# Side-chain replacements in a minibinder against S23 ribosomal protein

The target was the S23 ribosomal protein from Mesotoga.

Target sequence: MSFGFKNLEVWKVSKSFAKDVYELTSSFTSDEKFGLVAQLRRAAISVMSNIAEGAGRKHKKEFDHFLYLARGSLNEALAQLEISFEFGYLNRDQLDLIEKKAESINRMLWKLSKSLEKSEDR

Starting binder sequence: MSEEERKIKEEEEKLIDKYMEELFEAFKELDKEEKKELGEKIKKEVRSAYRAGKLGRSSLIFLLDIIDYLLQR

Here is the predicted structure of the unmutated complex.
Amino acid sequence: MSFGFKNLEVWKVSKSFAKDVYELTSSFTSDEKFGLVAQLRRAAISVMSNIAEGAGRKHKKEFDHFLYLARGSLNEALAQLEISFEFGYLNRDQLDLIEKKAESINRMLWKLSKSLEKSEDR
Amino acid sequence: MSEEERKIKEEEEKLIDKYMEELFEAFKELDKEEKKELGEKIKKEVRSAYRAGKLGRSSLIFLLDIIDYLLQR
């Protein structure tokens, strides 16, 4: 029986987050930001990919490790989004909206990790 | 957003979900050569969907990048 990462709310929202990153960065046309766009897009994909990878693991300890990796990628994406705002590639409304989604992902990752921690101690 | 625009966006989201499910489910079970073959198949389908107006440009690039990301792992 395969593990249903697609049924995880956090994976669904992380996919939406990654798609939003691609839509926002599609309008970044300056030569000097090409590295920023690539890094931000890579980080966004890494969030959803680590969640999916962890959900397929047999052991809860491994799953939790991938959730930790996903949080790292999310923090990296958030840092790059802040930099994008500071350079004027995003306006405040765009930043606020996508940061709210990232905060929701972070809360869901924390809750999921906590639930695995409790089960692991059994 | 008009009713037609909403329907087009919903169809795009369903298509993205279909390919995402295919990629993340299948790649767990496939060897390196099988992953490459599936990746190339899906790239062709995604490009065709873009040419048919079923995907926006950002969605096209998103899906192509996901395939490349997964093939590098």
């Amino acid at each position: 029986m395969s593990f249903g990462f697609k049924n995880l709310e956090v994976w669904k929202v992380s996919k939406s987050f990654a798609k939003d990153v691609y839509e926002l960065t599609s309008s970044f046309t300056s030569d000097e930001k090409f590295g920023l766009v690539a890094q931000l897009r890579r980080a966004a994909i890494s969030v959803m990919s680590n969640i999916a990878e962890g959900a397929g693991r047999k052991h809860k300890k491994e799953f939790d490790h991938f959730l930790y990796l996903a949080r790292g990628s999310l923090n990296e994406a958030l840092a790059q989004l802040e930099i994008s705002f500071e350079f004027g590639y995003l306006n405040r409304d765009q930043l606020d909206l996508i940061e709210k989604k990232a905060e929701s992902i972070n809360r869901m990752l924390w809750k999921l990790s906590k639930s695995l921690e409790k089960s692991e101690d059994r | 957003m008009s009713e037609e625009e909403r329907k087009i966006k919903e169809e795009e989201e369903k298509l993205i979900d279909k390919y995402m499910e295919e990629l993340f489910e299948a790649f767990k079970e496939l060897d390196k050569e099988e992953k490459k073959e599936l990746g190339e198949k899906i790239k062709k389908e995604v490009r065709s969907a873009y040419r048919a107006g079923k995907l926006g440009r950002s969605s096209l690039i998103f899906l192509l990048d996901i395939i490349d990301y997964l093939l590098q792992r």

All structures and changes in binding described here were computed, not measured.

## E21Q and E25K

Given E21Q and E25K, the candidate was expected to bind far more weakly than its parent, the starting design. In binder helix 1, Glu21 had formed a salt bridge with target Lys6, and Glu25 had rested against target Phe5. No reliable pose emerged, possibly because the replacements removed negative charge and added a lysine near that basic residue.

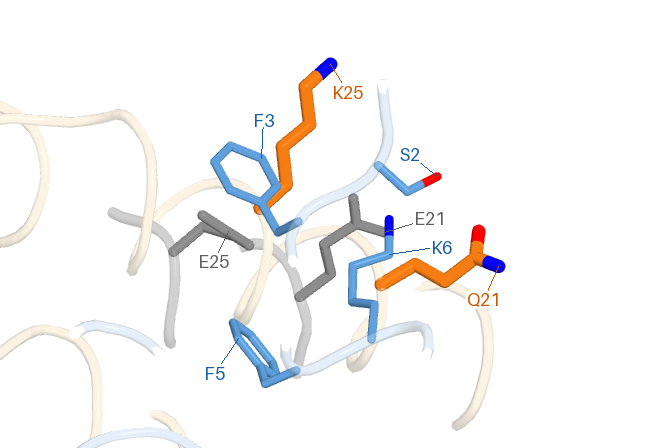
E21Q and E25K near target Phe5 and Lys6, with old side chains gray, new ones orange and target residues blue. Each close-up shows one of several predicted models, with close polar atoms joined by dashes; a bond that most other predictions lack is treated as absent in the text.

## S58V and I66R

Versus the parent, S58V with I66R was predicted to bind far worse. In binder helix 3, Ser58 had touched target Glu23, and Ile66 target Ile45. The candidate could not be placed with confidence. Burying a charged arginine against isoleucine may have been costly, although the valine could also have contributed.

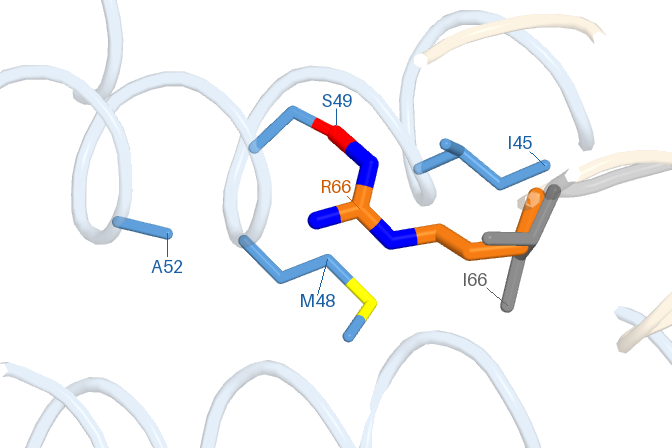
I66R near target Ile45, Met48, Ser49 and Ala52.

## F24T and F62L

With F24T and F62L in place, modelled binding was stronger than for the parent. In helix 1, Phe24 had covered target Phe5, Met48, Ser49 and Ala52, whereas Thr24 only grazed Phe5. In helix 3, Leu62 kept the phenylalanine's contacts with target Ala18, Lys19 and Tyr22 but exchanged Met48 for Ile45.

Elsewhere, binder Glu12 gained a salt bridge to target Lys19, binder Asp17 reached target Lys6, and binder Ile16 took over from Met20 against target Lys15. Removing two bulky rings may have let the helices settle more favorably. Both replacements were carried forward.

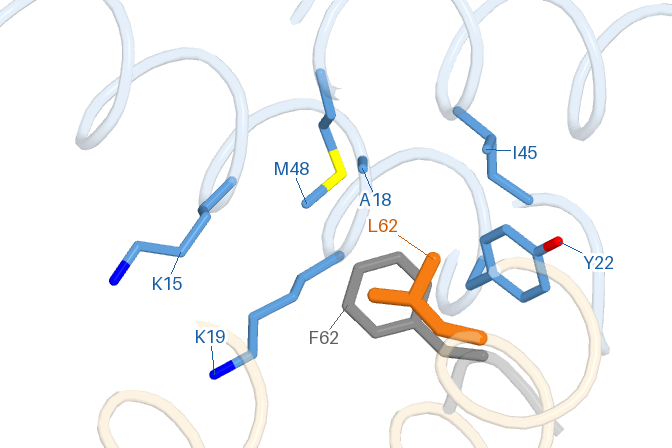
F62L among target Ala18, Lys19, Tyr22, Ile45 and Met48.

## L62M and I66W

Following L62M and I66W, predicted affinity decreased sharply. Binder Met62 lacked the leucine's contact with target Ile45, while Trp66 stayed against target Ile45 and Met48 and added a hydrogen bond to Ser49. However, binder Asp17 lost target Lys6 and Trp11, and binder Ile16 lost target Lys15. The large indole on helix 3 may have disturbed the seating of helix 1.

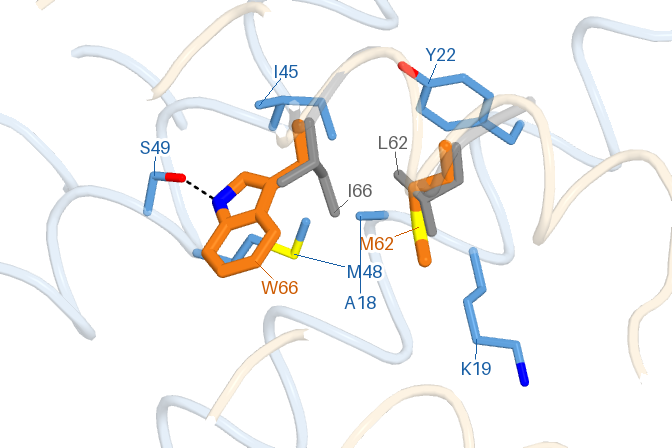
L62M and I66W near target Tyr22, Ile45, Met48 and Ser49.

## E13Y and E21M

The computed effect of E13Y and E21M was a large drop in affinity. In helix 1, Glu13 had formed salt bridges with target Lys15 and Lys19, and Glu21 with target Lys6. The pose shifted, leaving Tyr13 against target Arg42 and Met21 without a consistent partner. The lost charge pairs had probably helped hold the helix in register.

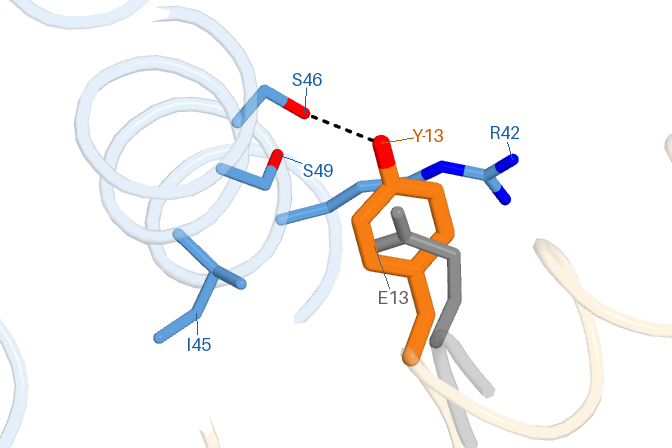
E13Y near target Arg42 and Ile45, with the parent overlaid on the new pose.

## D17E and M20E

Binding was modelled for D17E and M20E, which hurt it severely and left no dependable pose. Binder Asp17 had made a hydrogen bond to target Trp11 and a salt bridge to Lys15. One turn along helix 1, Met20 had occupied a nonpolar patch of target Phe5, Trp11, Met48 and Ala52, where a carboxylate would probably lose its water with little compensation.

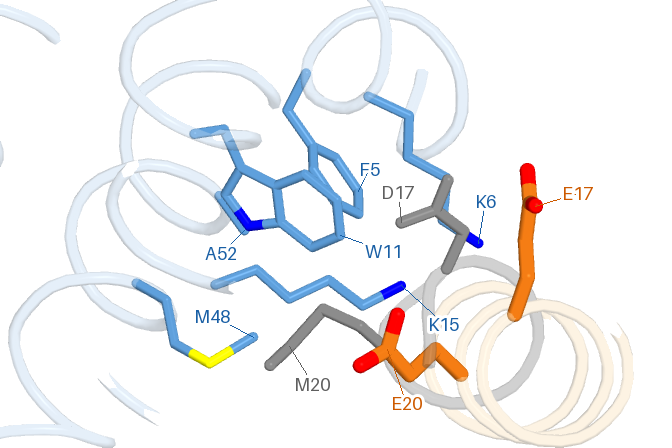
D17E and M20E near target Phe5, Trp11, Lys15 and Met48.

## L64M and Q72V

Given L64M and Q72V, the candidate was expected to surpass the parent in binding. Neither helix 3 position made steady target contact before or after, but binder Ile16 gained contact with target Trp11, and binder Met20 with target Ser49. The benefit was presumably indirect. Both replacements were retained.

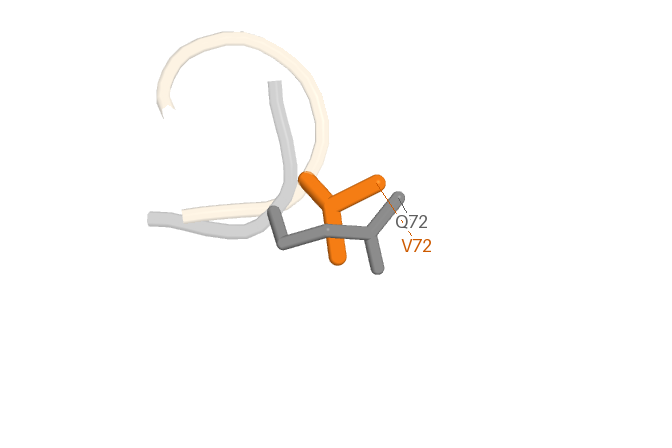
Q72V, with no target residue close enough to be drawn.

## I16V and Y69W

Versus the parent, I16V with Y69W bound far worse in the prediction, without a reliable pose. Ile16 in helix 1 had lain against target Trp11, Lys15 and Lys19. Tyr69 in helix 3 had spanned target Arg42, Ile45, Ser46 and Ser49, hydrogen bonding to Ser46. Valine may have been too short, or tryptophan a poor match for a site that used the tyrosine's shape and hydroxyl.

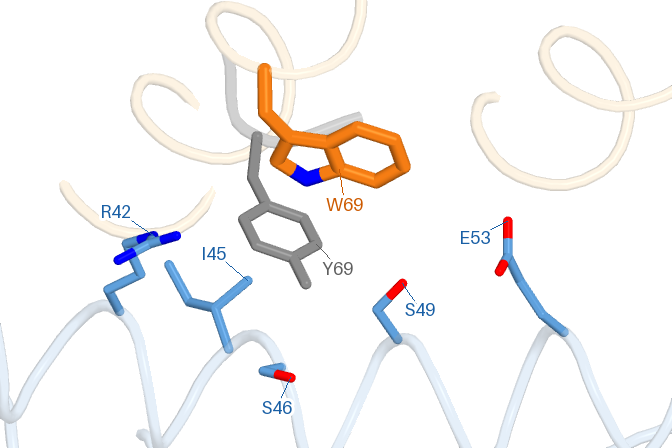
Y69W near target Arg42, Ile45, Ser46 and Ser49, overlaid on the parent's pose.

## I16W and D65S

With I16W and D65S in place, predicted binding was much weaker, and the pose was uncertain. Tryptophan may have crowded the space that binder Ile16 had filled beside target Trp11. In helix 3, the shorter serine may have been unable to reproduce the hydrogen bond from Asp65 to target Tyr22.

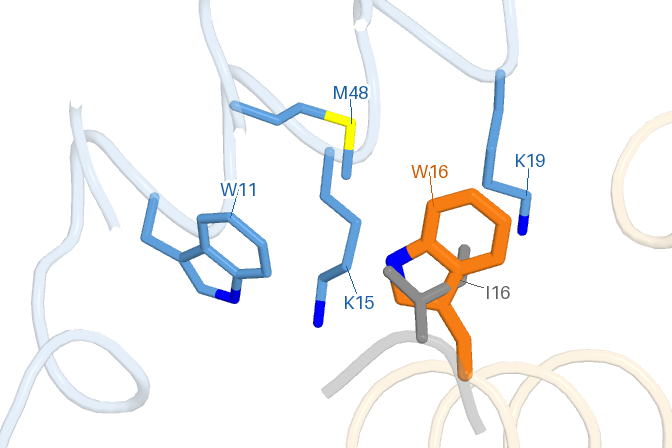
I16W near target Trp11, Lys15 and Lys19, overlaid on the parent's pose.

## K9R and E12K

Following K9R and E12K, expected affinity fell steeply, and no convincing pose was found. Early in helix 1, Lys9 had only brushed target Lys19, whereas Glu12 had formed a salt bridge with it. The charge reversal plausibly turned that attraction into repulsion, though its effect was not isolated.

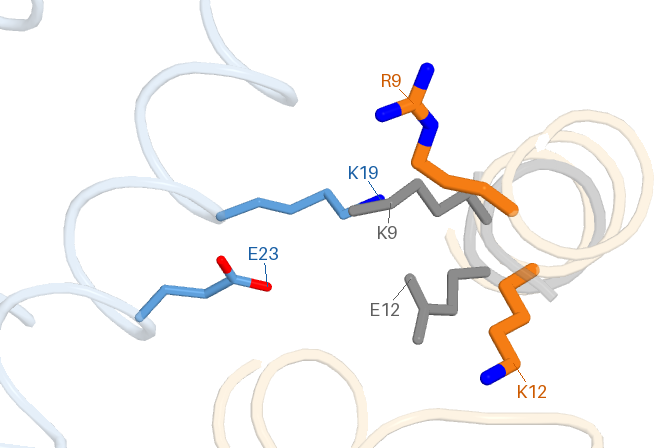
K9R and E12K near target Lys19 and Glu23, overlaid on the parent's pose.

## E13D and G39A

The computed effect of E13D and G39A was to raise affinity. Binder Glu13 had formed salt bridges with target Lys15 and Lys19; the shorter Asp13 kept the Lys19 bridge and lay against Lys15. Position 39 in helix 2 had no steady target contact as either residue. The contacts did not explain the gain, although alanine generally stabilizes a helix relative to glycine. Both replacements passed into the parent.

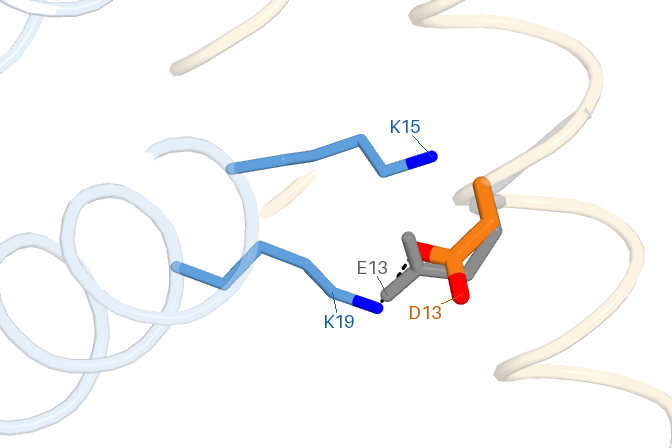
E13D beside target Lys15 and Lys19.

## I16R and E21I

Binding was modelled for I16R and E21I, which greatly impaired it and left the pose undetermined. Arginine introduced positive charge where binder Ile16 had touched target Lys15 and Lys19, and isoleucine removed the acid that had paired with target Lys6. Both probably made helix 1 less complementary to this basic surface.

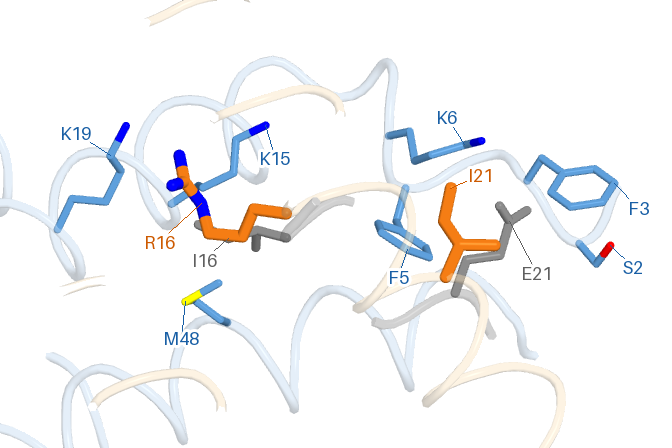
I16R and E21I near target Phe5, Lys6, Lys15 and Lys19, overlaid on the parent's pose.

## M20V and E21D

Given M20V and E21D, the candidate was expected to fall far short of the parent in binding. It adopted a different pose, with Val20 against target Ser115 and Asp21 paired with target Lys118. Each replacement kept its chemical class but shortened the side chain, suggesting that reach toward the target's nonpolar patch or Lys6 mattered.

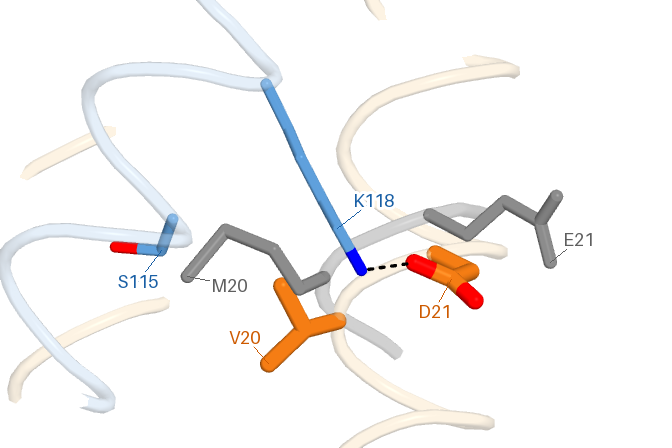
M20V and E21D near target Ser115 and Lys118, with the parent overlaid on the new pose.

## D17E and M20D

Versus the parent, D17E with M20D was predicted to bind far worse. The pose changed, and neither new residue held a target contact. As with M20E, an acid seemed a poor substitute for methionine against target Phe5, Trp11, Met48 and Ala52, although D17E accompanied both replacements.

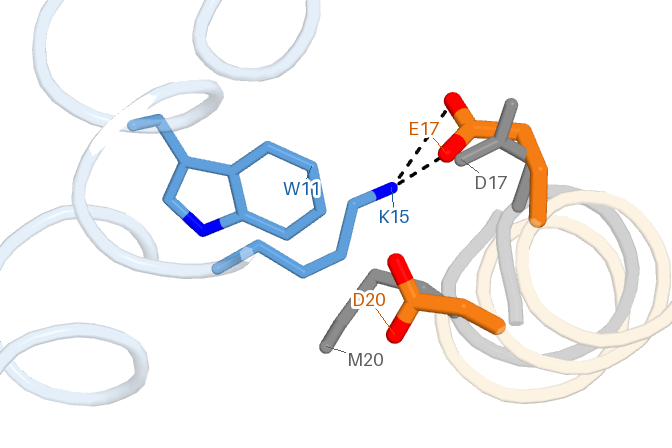
D17E and M20D with target Trp11 and Lys15, and the parent overlaid on the new pose.

## D13W and I16W

With D13W and I16W in place, modelled binding was much weaker than for the parent. In a different pose, both binder positions left target Lys15 and Lys19: Trp13 met target Arg41, Arg42 and Ile45, and Trp16 met target Ile45 and Met48. The lost salt bridge and added bulk probably disfavored the original arrangement.

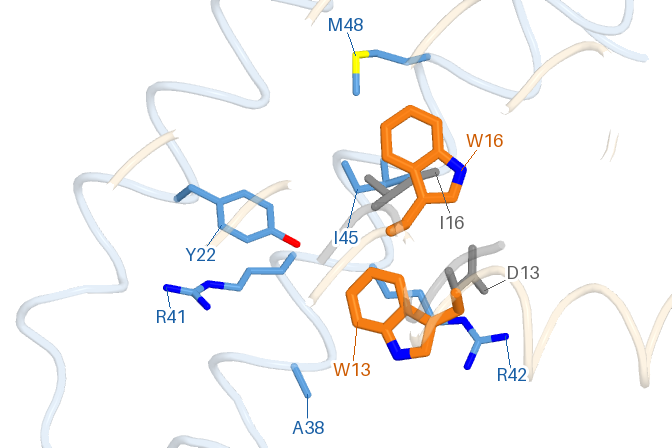
D13W and I16W near target Arg41, Arg42, Ile45 and Met48, with the parent overlaid on the new pose.

## K28M and R73V

Following K28M and R73V, predicted affinity dropped greatly. In helix 1, Lys28 had scarcely reached target Gly56, whereas Met28 contacted target Ala52, Glu53 and Gly56. At the binder's C terminus, Val73 lost the arginine's salt bridge to target Glu53. The pose shifted, and binder Asp17 replaced Glu12 and Asp13 as the partner of target Lys19. The new contacts apparently did not offset the losses.

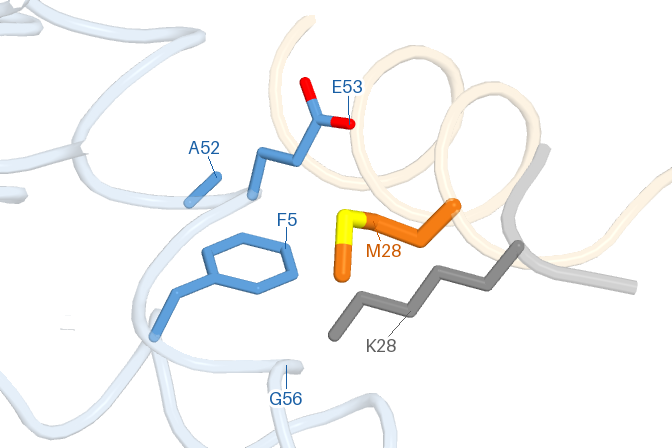
K28M near target Ala52, Glu53 and Gly56, with the parent overlaid on the new pose.

## D17E and I66V

The computed effect of D17E and I66V was to lower affinity. Binder Glu17 kept the salt bridge to target Lys15 and touched Trp11, but lost the Trp11 hydrogen bond and the Lys6 contact. Val66 still met target Ile45. New salt bridges, from binder Lys9 to target Glu23 and binder Asp13 to target Lys15, did not compensate, suggesting that aspartate's geometry or isoleucine's bulk mattered.

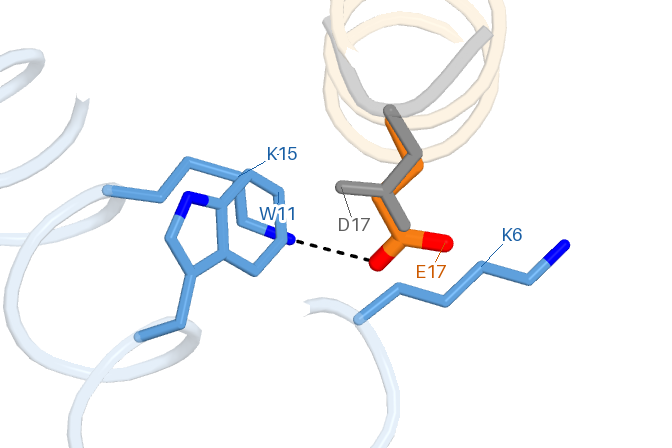
D17E beside target Lys6, Trp11 and Lys15.

## Final design and target preferences

The best design carried F24T, F62L, L64M, Q72V, E13D and G39A. It was predicted to bind far better than the starting design, with a confidently modelled interface.

Final binder sequence: MSEEERKIKEEEDKLIDKYMEELTEAFKELDKEEKKELAEKIKKEVRSAYRAGKLGRSSLILLMDIIDYLLVR

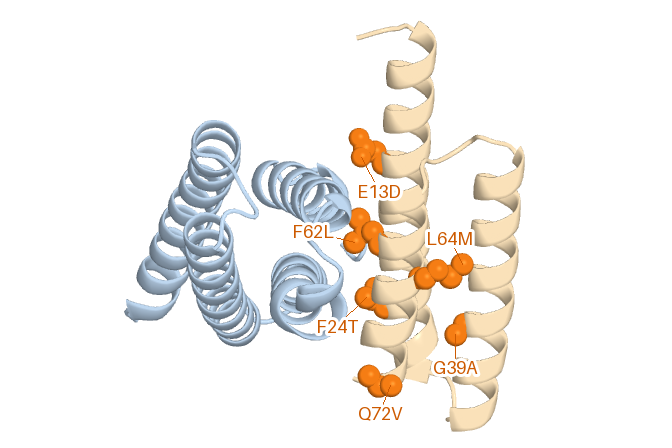
The final complex, with the target pale blue, the binder pale orange and side chains that differ from the start as orange spheres.

The predictions favored an acidic helix 1 facing the target's lysines: Glu12 and Asp13 for target Lys19, Asp17 for target Lys15 and Trp11, and Glu21 for target Lys6. Between these acids, they favored aliphatic Ile16 and a long, nonpolar Met20 reaching target Phe5, Trp11, Met48 and Ala52. On helix 3, Ser58, Ile61, Leu62 and hydrogen-bonding Asp65 surrounded target Tyr22, while Leu62, Ile66 and Tyr69 covered target Ile45. Terminal Arg73 paired with target Glu53.

Because replacements came in pairs, individual contributions remained inferences. Overall, the predictions favored threonine and leucine over two phenylalanines at binder positions 24 and 62. They disfavored removing the lysine-facing acids, placing charge at 16, 20 or 66, shortening 20 and 21 together, and introducing tryptophan at 13, 16, 66 or 69.